# Antibody variants against a Mesorhizobium DUF982 protein

The target is a DUF982 domain-containing protein from Mesorhizobium.

Target sequence: MHWFDRVSVREIATGQTRGVNSVEAAIEEMQTWPKVGPKLRAAYPVCYGVVAGEEGFTVEQARAAFVAAAKEAKVLRAE

Starting Fv, with heavy (H:) and light (L:) chains each numbered sequentially: VH: QVQLVQSGAEVKKPGASVKVSCKAFGYTFTFYQIHWVRQAPGQGLEWVGWISPYSGATRYAQKFQGRVTMTRDTSISTAYMELSRLRSDDTAVYYCARLNLLLGSSFDSWGQGTMVTVSS VL: DIQMTQSPSSVSASVGDRVTIACQASQYIDDALNWYQQRPGKAPQLLIYAASSLYSGVPSRFSGSGSGTDFTLTINSLQPEDFATYYCQQSELKPLTFGGGTKLEIK

The two are predicted to dock like this:
Amino acid sequence: MHWFDRVSVREIATGQTRGVNSVEAAIEEMQTWPKVGPKLRAAYPVCYGVVAGEEGFTVEQARAAFVAAAKEAKVLRAE
Amino acid sequence: QVQLVQSGAEVKKPGASVKVSCKAFGYTFTFYQIHWVRQAPGQGLEWVGWISPYSGATRYAQKFQGRVTMTRDTSISTAYMELSRLRSDDTAVYYCARLNLLLGSSFDSWGQGTMVTVSS
Amino acid sequence: DIQMTQSPSSVSASVGDRVTIACQASQYIDDALNWYQQRPGKAPQLLIYAASSLYSGVPSRFSGSGSGTDFTLTINSLQPEDFATYYCQQSELKPLTFGGGTKLEIK
């Protein structure tokens, strides 16, 4: 598991807040979103790069990319 | 190698249920949605729904809502689709497919298909 | 939902011909369009993703073009193994939807 500081998002299926604490959970959550915008498209290679252990990708970059995608999807919630 | 292997053909009577399995090989099962797509004989592709293997979250096409249930067992990397109250127009090949966001949100791997025949 | 319209529904062509298949989306989908080949009795296989990107292992005689609402799949120098049905699929907005298919028959 590639842990990061929690990001709170609105879960599409339930409308409830979900705490996302890992790159793995971020990958799963992003796949539930109905629209594939440019920030979402950019986040996936970063997140998969971290999980695969590729050089040049960090957990912090993956978290930031996920937050940007969540803002675009209008699901990001305050902590 | 990424591979999806489905359960064998089924013959059912109207009103019965069918449960099709889809076992994943060669990748981390929980990272990719599994979609189910069916194809009636001589017809095109019709989307049935998806399941997230990570959380178990699902979404179904409106026409199947109330008749389809998708589940998974992460311990054996297997997704399931159950269709109830079968009728003759449910006769089709049912495919599972992996959604890959890195490849333009395309279905980059498909199961071999499971023929479900519904007849009196 | 986004509707995908393919044309023609079928086409006959000879080995060596150039064939184009069209796909039109009911709304703007940028480049979020994928193409599949389905040989008789087989599952679909990915050919092209993101309108024009060739999937690994697919022969270079296949190409995709277009953006927005109008897309084409082109097969240069048609081969006997290209006898199949071709489907487009949009990936801009869930639910993901397919075109009706184009059946390619080789004379």
């Amino acid at each position: 598991m590639h842990w990061f500081d929690r990001v709170s998002v609105r879960e599409i299926a339930t409308g409830q807040t979900r705490g996302v604490n890992s790159v793995e959970a971020a990958i799963e959550e992003m796949q539930t979103w109905p629209k594939v915008g440019p920030k979402l498209r950019a986040a996936y290679p970063v997140c998969y790069g971290v999980v695969a252990g590729e050089e040049g990708f960090t957990v912090e970059q993956a978290r930031a990319a996920f937050v940007a995608a969540a803002k675009e999807a209008k699901v990001l919630r305050a902590e | 190698q990424v591979q999806l292997v489905q359960s064998g053909a089924e013959v059912k009577k109207p009103g019965a249920s069918v449960k099709v399995s889809c076992k994943a090989f060669g990748y981390t099962f929980t990272f990719y949605q599994i979609h189910w797509v069916r194809q009636a004989p001589g017809q095109g592709l019709e989307w049935v729904g998806w399941i997230s293997p990570y959380s178990g979250a699902t979404r179904y096409a409106q026409k199947f809502q109330g008749r389809v249930t998708m589940t998974r067992d992460t311990s054996i990397s297997t997704a399931y689709m159950e269709l109830s109250r079968l009728r003759s127009d449910d006769t089709a090949v049912y495919y599972c497919a992996r959604l890959n966001l890195l490849l333009g949100s395309s279905f980059d791997s498909w199961g071999q298909g499971t023929m479900v025949t519904v007849s009196s | 939902d986004i509707q995908m319209t393919q044309s023609p529904s079928s086409v006959s062509a000879s080995v060596g011909d150039r064939v184009t298949i069209a796909c039109q989306a009911s709304q703007y989908i940028d480049d979020a369009l994928n193409w599949y080949q389905q040989r008789p009795g087989k599952a679909p296989q990915l050919l092209i993703y993101a309108a024009s990107s060739l999937y690994s292992g697919v022969p270079s005689r296949f190409s995709g073009s277009g953006s927005g609402t109008d897309f084409t799949l082109t097969i240069n120098s048609l081969q006997p193994e290209d006898f199949a049905t071709y489907y487009c699929q949009q990936s801009e907005l869930k639910p993901l939807t397919f075109g009706g298919g184009t059946k390619l028959e080789i004379k």

All structures and binding changes here are computed predictions, not laboratory measurements.

## 1. H:L101H and L:K94V

H:Leu101, in CDR-H3, rests against target Gln31 and Tyr44. L:Lys94, in CDR-L3, touches target Pro34 and hydrogen-bonds to the backbones of Gln31 and Pro34. In the H:L101H, L:K94V mutant, predicted binding is diminished. No reliable pose emerges, so new contacts are unknown, but valine cannot make lysine's side-chain hydrogen bond. The starting design remains the current lead.

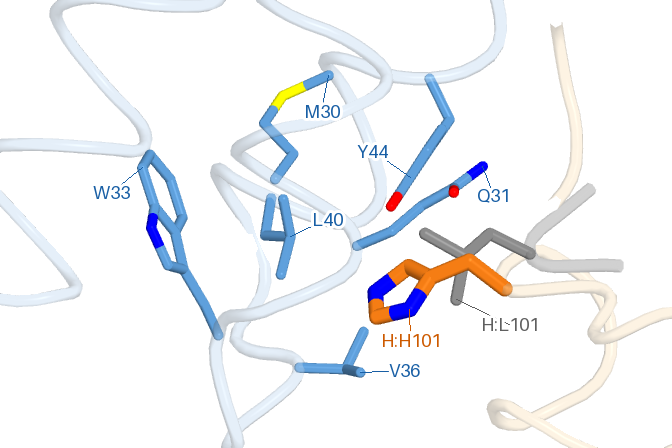
H:L101H near target Gln31 and Tyr44, with the old side chain gray, the new one orange and target residues blue. Each close-up shows one of several predicted models, with close polar atoms joined by dashes; the text goes by what most predictions agree on, which may be fewer bonds.

## 2. H:Y54W and H:S55N

In CDR-H2, H:Tyr54 lies against target Ala25 and Glu28, and H:Ser55 hydrogen-bonds to that glutamate. H:Y54W with H:S55N: a worse predicted binder. The variant cannot be placed with confidence. Both side chains grow, and either might crowd the target helix.

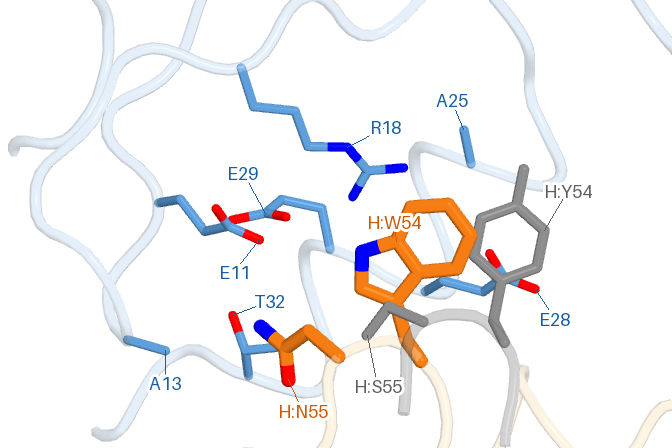
H:Y54W and H:S55N near target Ala25 and Glu28.

## 3. H:F31H and H:S52N

H:Phe31, in CDR-H1, contacts target Glu24, Tyr48 and Val51, while H:Ser52, in CDR-H2, hydrogen-bonds to target Glu28. I'd call H:F31H with H:S52N a predicted loser for binding. The pose is uncertain, so a more polar ring and a disturbed hydrogen bond are only candidate causes.

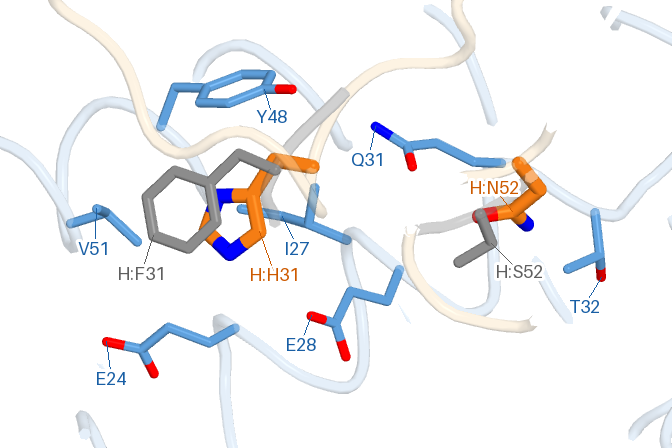
H:F31H and H:S52N near target Glu24, Glu28, Tyr48 and Val51.

## 4. L:L93Y

L:Leu93, in CDR-L3, leans on Lys35 in a target loop. What is modeled here is L:L93Y, and it appears to impair binding. There is no dependable structure to inspect, but tyrosine may be too bulky for this spot.

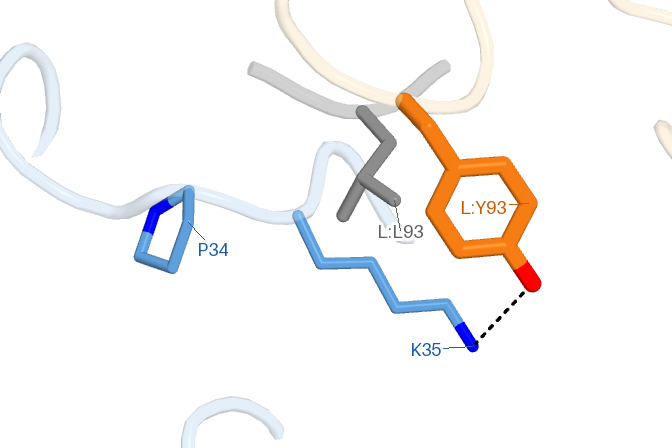
L:L93Y beside target Pro34 and Lys35.

## 5. H:W50Y and H:S55T

In CDR-H2, H:Trp50 covers target Thr32 and H:Ser55 bonds to target Glu28. With H:W50Y and H:S55T, predicted binding is diminished. The binding geometry is unresolved. A smaller ring might cover Thr32 less well, or threonine's methyl might get in the way.

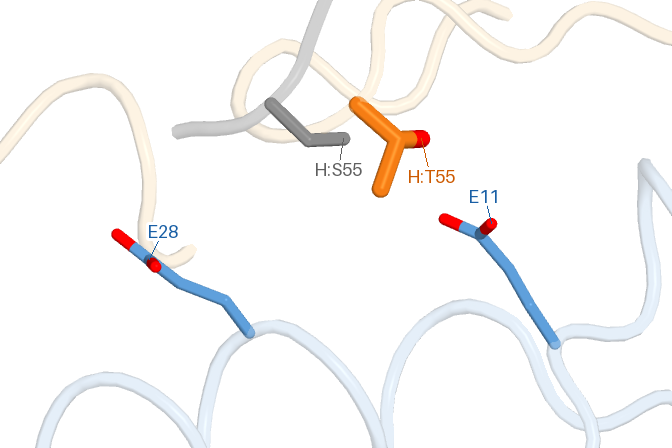
H:S55T near target Glu11 and Glu28.

## 6. H:Q33Y and L:L93I

H:Gln33, in CDR-H1, and target Gln31 each hydrogen-bond to the other's backbone, while L:Leu93 touches target Lys35. H:Q33Y with L:L93I: a worse binder in the prediction. No trustworthy pose results. Tyrosine probably cannot reproduce the glutamine pairing, though the isoleucine may also contribute.

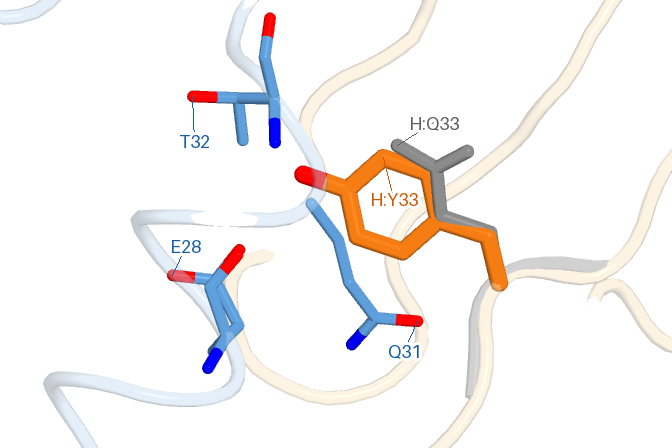
H:Q33Y, laid onto the earlier design's pose, near target Glu28, Gln31 and Thr32.

## 7. H:L101H

This variant changes only H:Leu101, which sits against target Gln31 and Tyr44. I'd call H:L101H a big winner for predicted binding, and it becomes the current lead.

Histidine keeps both partners, and H:Tyr54 now also reaches target Glu24. A compact polar ring may suit an amide and a phenol better than leucine does, although the contacts hardly explain so large a gain. Variant 1 differs from this one only by L:K94V, which argues for keeping L:Lys94.

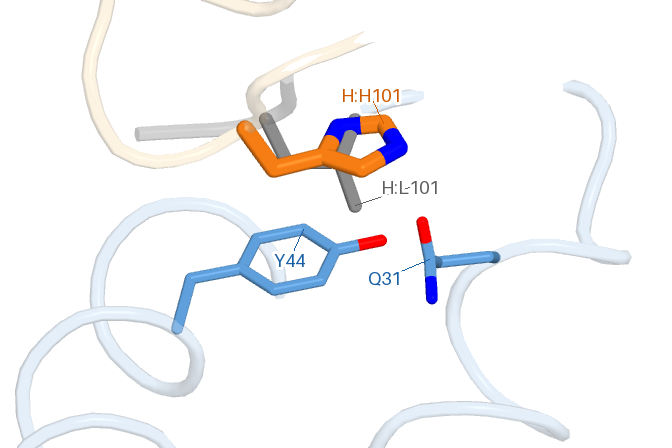
H:L101H beside target Gln31 and Tyr44.

## 8. H:H101P and L:A32V

H:His101 contacts target Gln31 and Tyr44, and L:Ala32, in CDR-L1, just grazes target Arg41. What is modeled is H:H101P with L:A32V, and it appears to enhance binding. Both swaps carry forward.

Proline adds target Tyr48 to histidine's partners, while H:Phe31 stops packing against that ring. Valine still only grazes Arg41, but neighboring L:Asp31 gains a salt bridge to it, and L:Lys94 gains a hydrogen bond to the backbone of target Trp33. Proline may stiffen CDR-H3 in a useful shape, though neither swap can be credited alone.

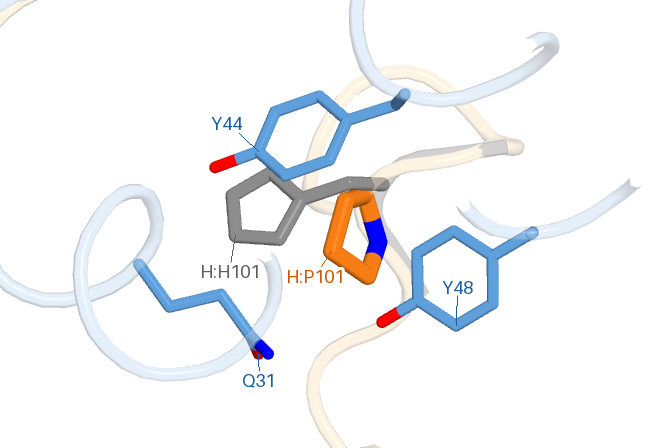
H:H101P among target Gln31, Tyr44 and Tyr48.

## 9. L:D30S and L:E92Y

L:Asp30, in CDR-L1, forms a salt bridge with target Arg41. L:Glu92, in CDR-L3, touches target Lys35 and shares a backbone hydrogen bond with Val36. In the L:D30S, L:E92Y mutant, predicted binding is enhanced, and both swaps join the current lead.

Serine scarcely reaches Arg41, while tyrosine keeps the backbone bond and lies against both Lys35 and Val36. Plausibly L:Asp31 is enough to pair with the arginine and the ring adds nonpolar contact, but the effects are not separated.

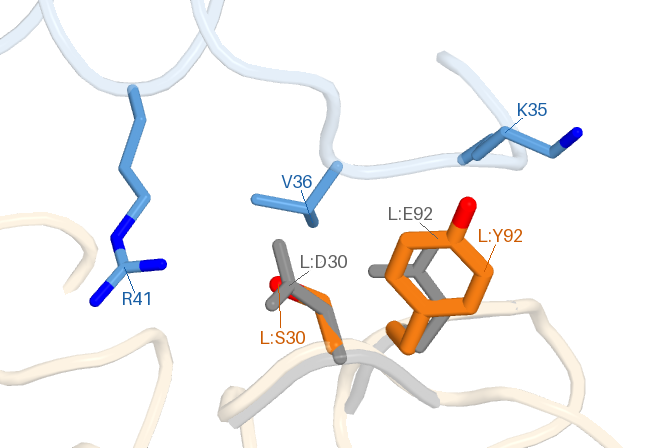
L:E92Y and L:D30S near target Lys35, Val36 and Arg41.

## 10. H:F31L and H:P101F

H:Phe31 rests on target Glu24 and Val51, and H:Pro101 on target Gln31, Tyr44 and Tyr48. H:F31L with H:P101F: a far worse predicted binder. H:Leu31 keeps its backbone hydrogen bonds to target Gln31 and Tyr48 but loses the ring's packing, and H:Phe101 misses Tyr48. Either loss could matter.

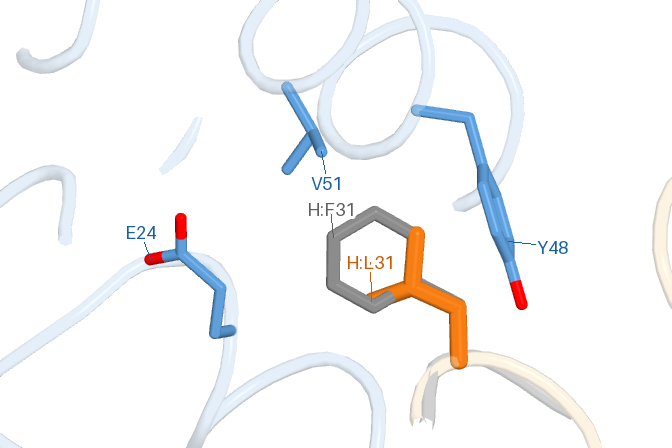
H:F31L near target Glu24, Tyr48 and Val51.

## 11. H:P101F and H:L102D

In CDR-H3, H:Pro101 and H:Leu102 both touch target Tyr44 and Tyr48, and the leucine also reaches Pro45. I'd call H:P101F with H:L102D a heavy loser for predicted binding. Phenylalanine again misses Tyr48, aspartate retains only Tyr48, and L:Tyr92 loses its packing against target Val36. A charge probably suits this largely nonpolar patch poorly, though its share of the loss is unknown.

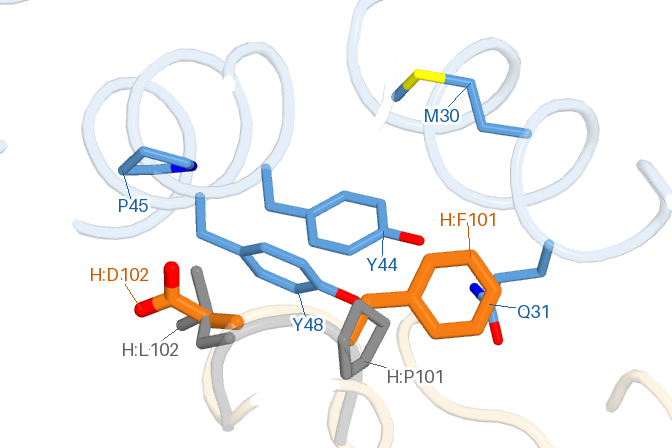
H:P101F and H:L102D near target Gln31, Tyr44, Pro45 and Tyr48.

## 12. H:L99Y and L:Y92K

H:Leu99, in CDR-H3, only brushes target Gln31, while L:Tyr92 covers target Lys35 and Val36. Modeled together, H:L99Y and L:Y92K appear to leave binding about the same, so the current lead stays. H:Tyr99 now packs against Gln31, and L:Lys92 trades packing on Val36 for another hydrogen bond to its backbone. The swaps may each be neutral, or they may cancel.

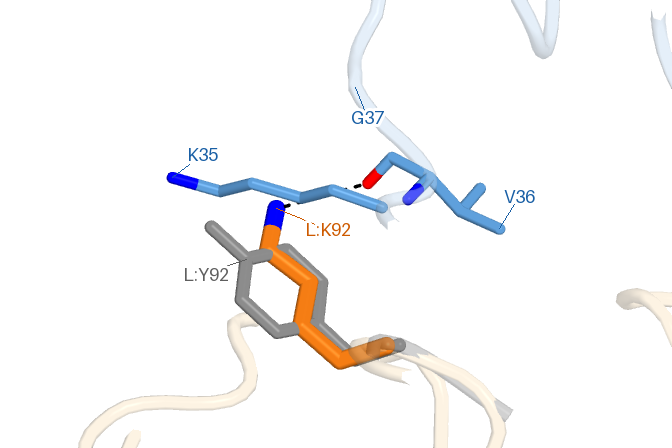
L:Y92K beside target Lys35, Val36 and Gly37.

## 13. H:P101F

H:Pro101 nestles among target Gln31, Tyr44 and Tyr48. With H:P101F alone, predicted binding is sharply diminished. Phenylalanine keeps the first two contacts and loses Tyr48. Histidine also lacks that contact yet does well in variant 7, so the larger ring or a change in loop shape may matter too. This swap could by itself account for the large losses in variants 10 and 11.

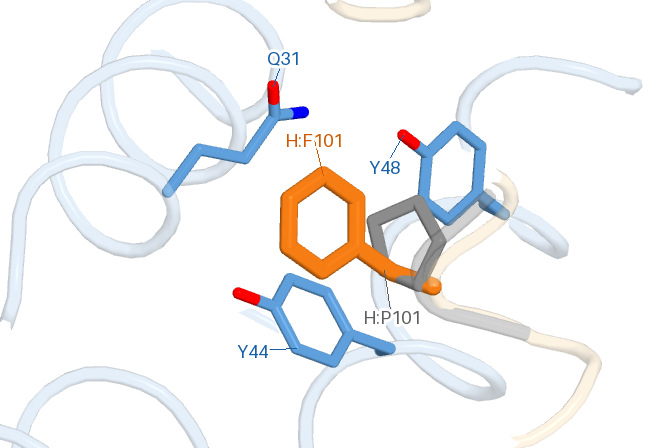
H:P101F among target Gln31, Tyr44 and Tyr48.

## 14. H:F31T and H:Y32T

In CDR-H1, H:Phe31 touches target Glu24 and Val51, and H:Tyr32 touches target Tyr48. H:F31T with H:Y32T: a worse predicted binder. H:Thr31 keeps only the backbone bonds, and H:Thr32 hardly reaches the target. H:Tyr54 picks up target Met1 and H:Ser55 gains a backbone bond to target Glu28, but these apparently cannot make up for the missing rings.

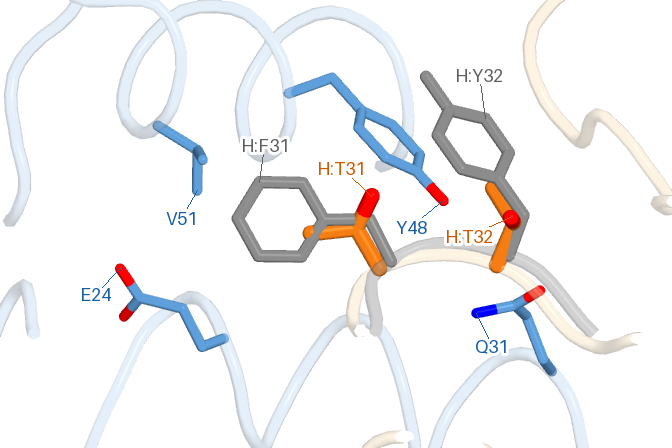
H:F31T and H:Y32T near target Glu24, Gln31, Tyr48 and Val51.

## 15. H:L102T and L:Y92W

H:Leu102 spans target Tyr44, Pro45 and Tyr48, and L:Tyr92 lies along target Lys35 and Val36. I'd call H:L102T with L:Y92W a predicted loser for binding. Tryptophan keeps tyrosine's contacts, whereas threonine loses Pro45. The shorter threonine is thus the likelier cause, though it is not tested alone.

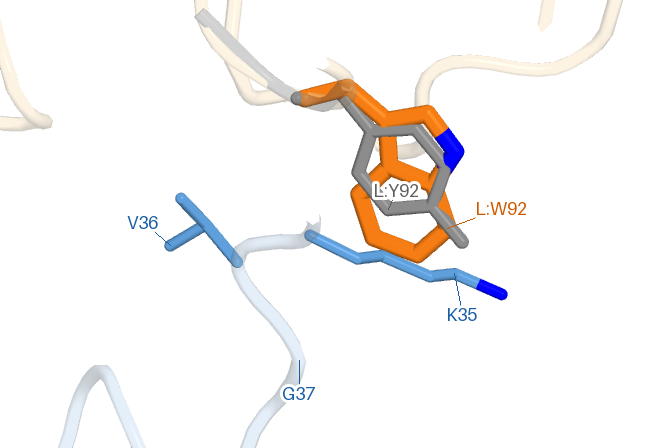
L:Y92W beside target Lys35, Val36 and Gly37.

## 16. H:S55N

H:Ser55 hydrogen-bonds to target Glu28, as does H:Ser52. What is modeled is H:S55N, and it appears to leave binding essentially unaffected, so it is not kept. Asparagine bonds to and packs against Glu28 while H:Ser52 lets go, which looks like an even trade. This casts suspicion on H:Y54W in variant 2, although the background differs.

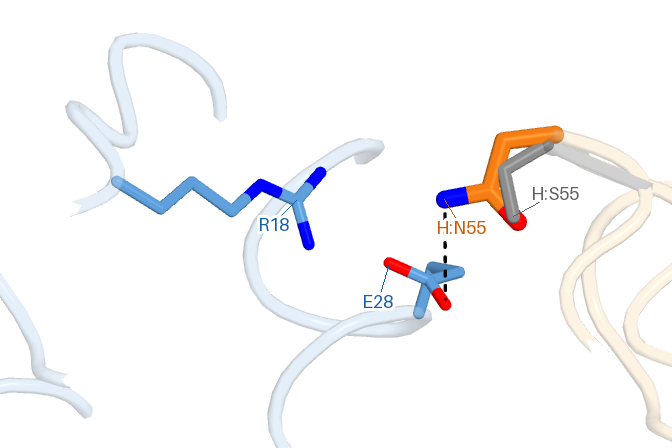
H:S55N near target Arg18 and Glu28.

## 17. H:F31Y and L:V32I

H:Phe31 sits against target Glu24 and Val51, and L:Val32 skims target Arg41. In the H:F31Y, L:V32I mutant, predicted binding is roughly preserved, and the current lead stands. Tyrosine reproduces phenylalanine's contacts, suggesting that either ring serves. Isoleucine reaches target Val36, perhaps offset by L:Leu93 losing target Pro34.

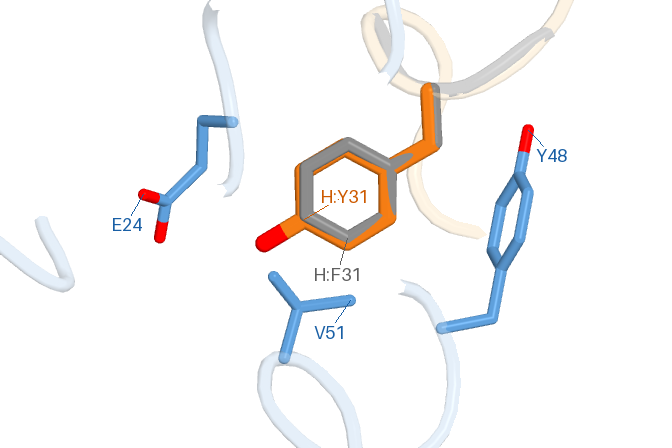
H:F31Y near target Glu24, Tyr48 and Val51.

## What this target wants

The best design is variant 9, predicted to bind far better than the start. It carries H:L101P, L:D30S, L:A32V and L:E92Y.

Final sequence: VH: QVQLVQSGAEVKKPGASVKVSCKAFGYTFTFYQIHWVRQAPGQGLEWVGWISPYSGATRYAQKFQGRVTMTRDTSISTAYMELSRLRSDDTAVYYCARLNPLLGSSFDSWGQGTMVTVSS VL: DIQMTQSPSSVSASVGDRVTIACQASQYISDVLNWYQQRPGKAPQLLIYAASSLYSGVPSRFSGSGSGTDFTLTINSLQPEDFATYYCQQSYLKPLTFGGGTKLEIK

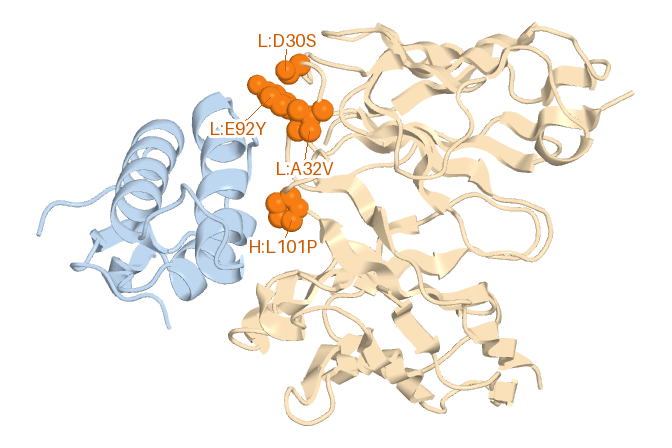
The final complex, with the target pale blue, the binder pale orange and side chains that differ from the start as orange spheres.

Against target Gln31, Tyr44, Pro45 and Tyr48, the predictions favor a compact residue at H:101 followed by nonpolar H:Leu102. Histidine far outperforms leucine at H:101, and proline, together with L:Val32, does better still. Nearby, they favor phenylalanine or tyrosine at H:31 over target Glu24 and Val51, with H:Tyr32 against target Tyr48.

Along the polar helix face, the favored designs keep H:Gln33 paired with target Gln31, H:Trp50 on target Thr32, and H:Tyr54 and hydrogen-bond donors at H:52 and H:55 around target Glu28. The target loop from Pro34 to Val36 is held by L:Tyr92, L:Leu93 and L:Lys94, partly through backbone bonds, while acidic L:Asp31 meets target Arg41.

The predictions argue most directly against phenylalanine at H:101, tyrosine at L:93 and valine at L:94. On the weaker evidence of paired swaps, they also disfavor removing the CDR-H1 rings or placing a short polar or charged side chain at H:102.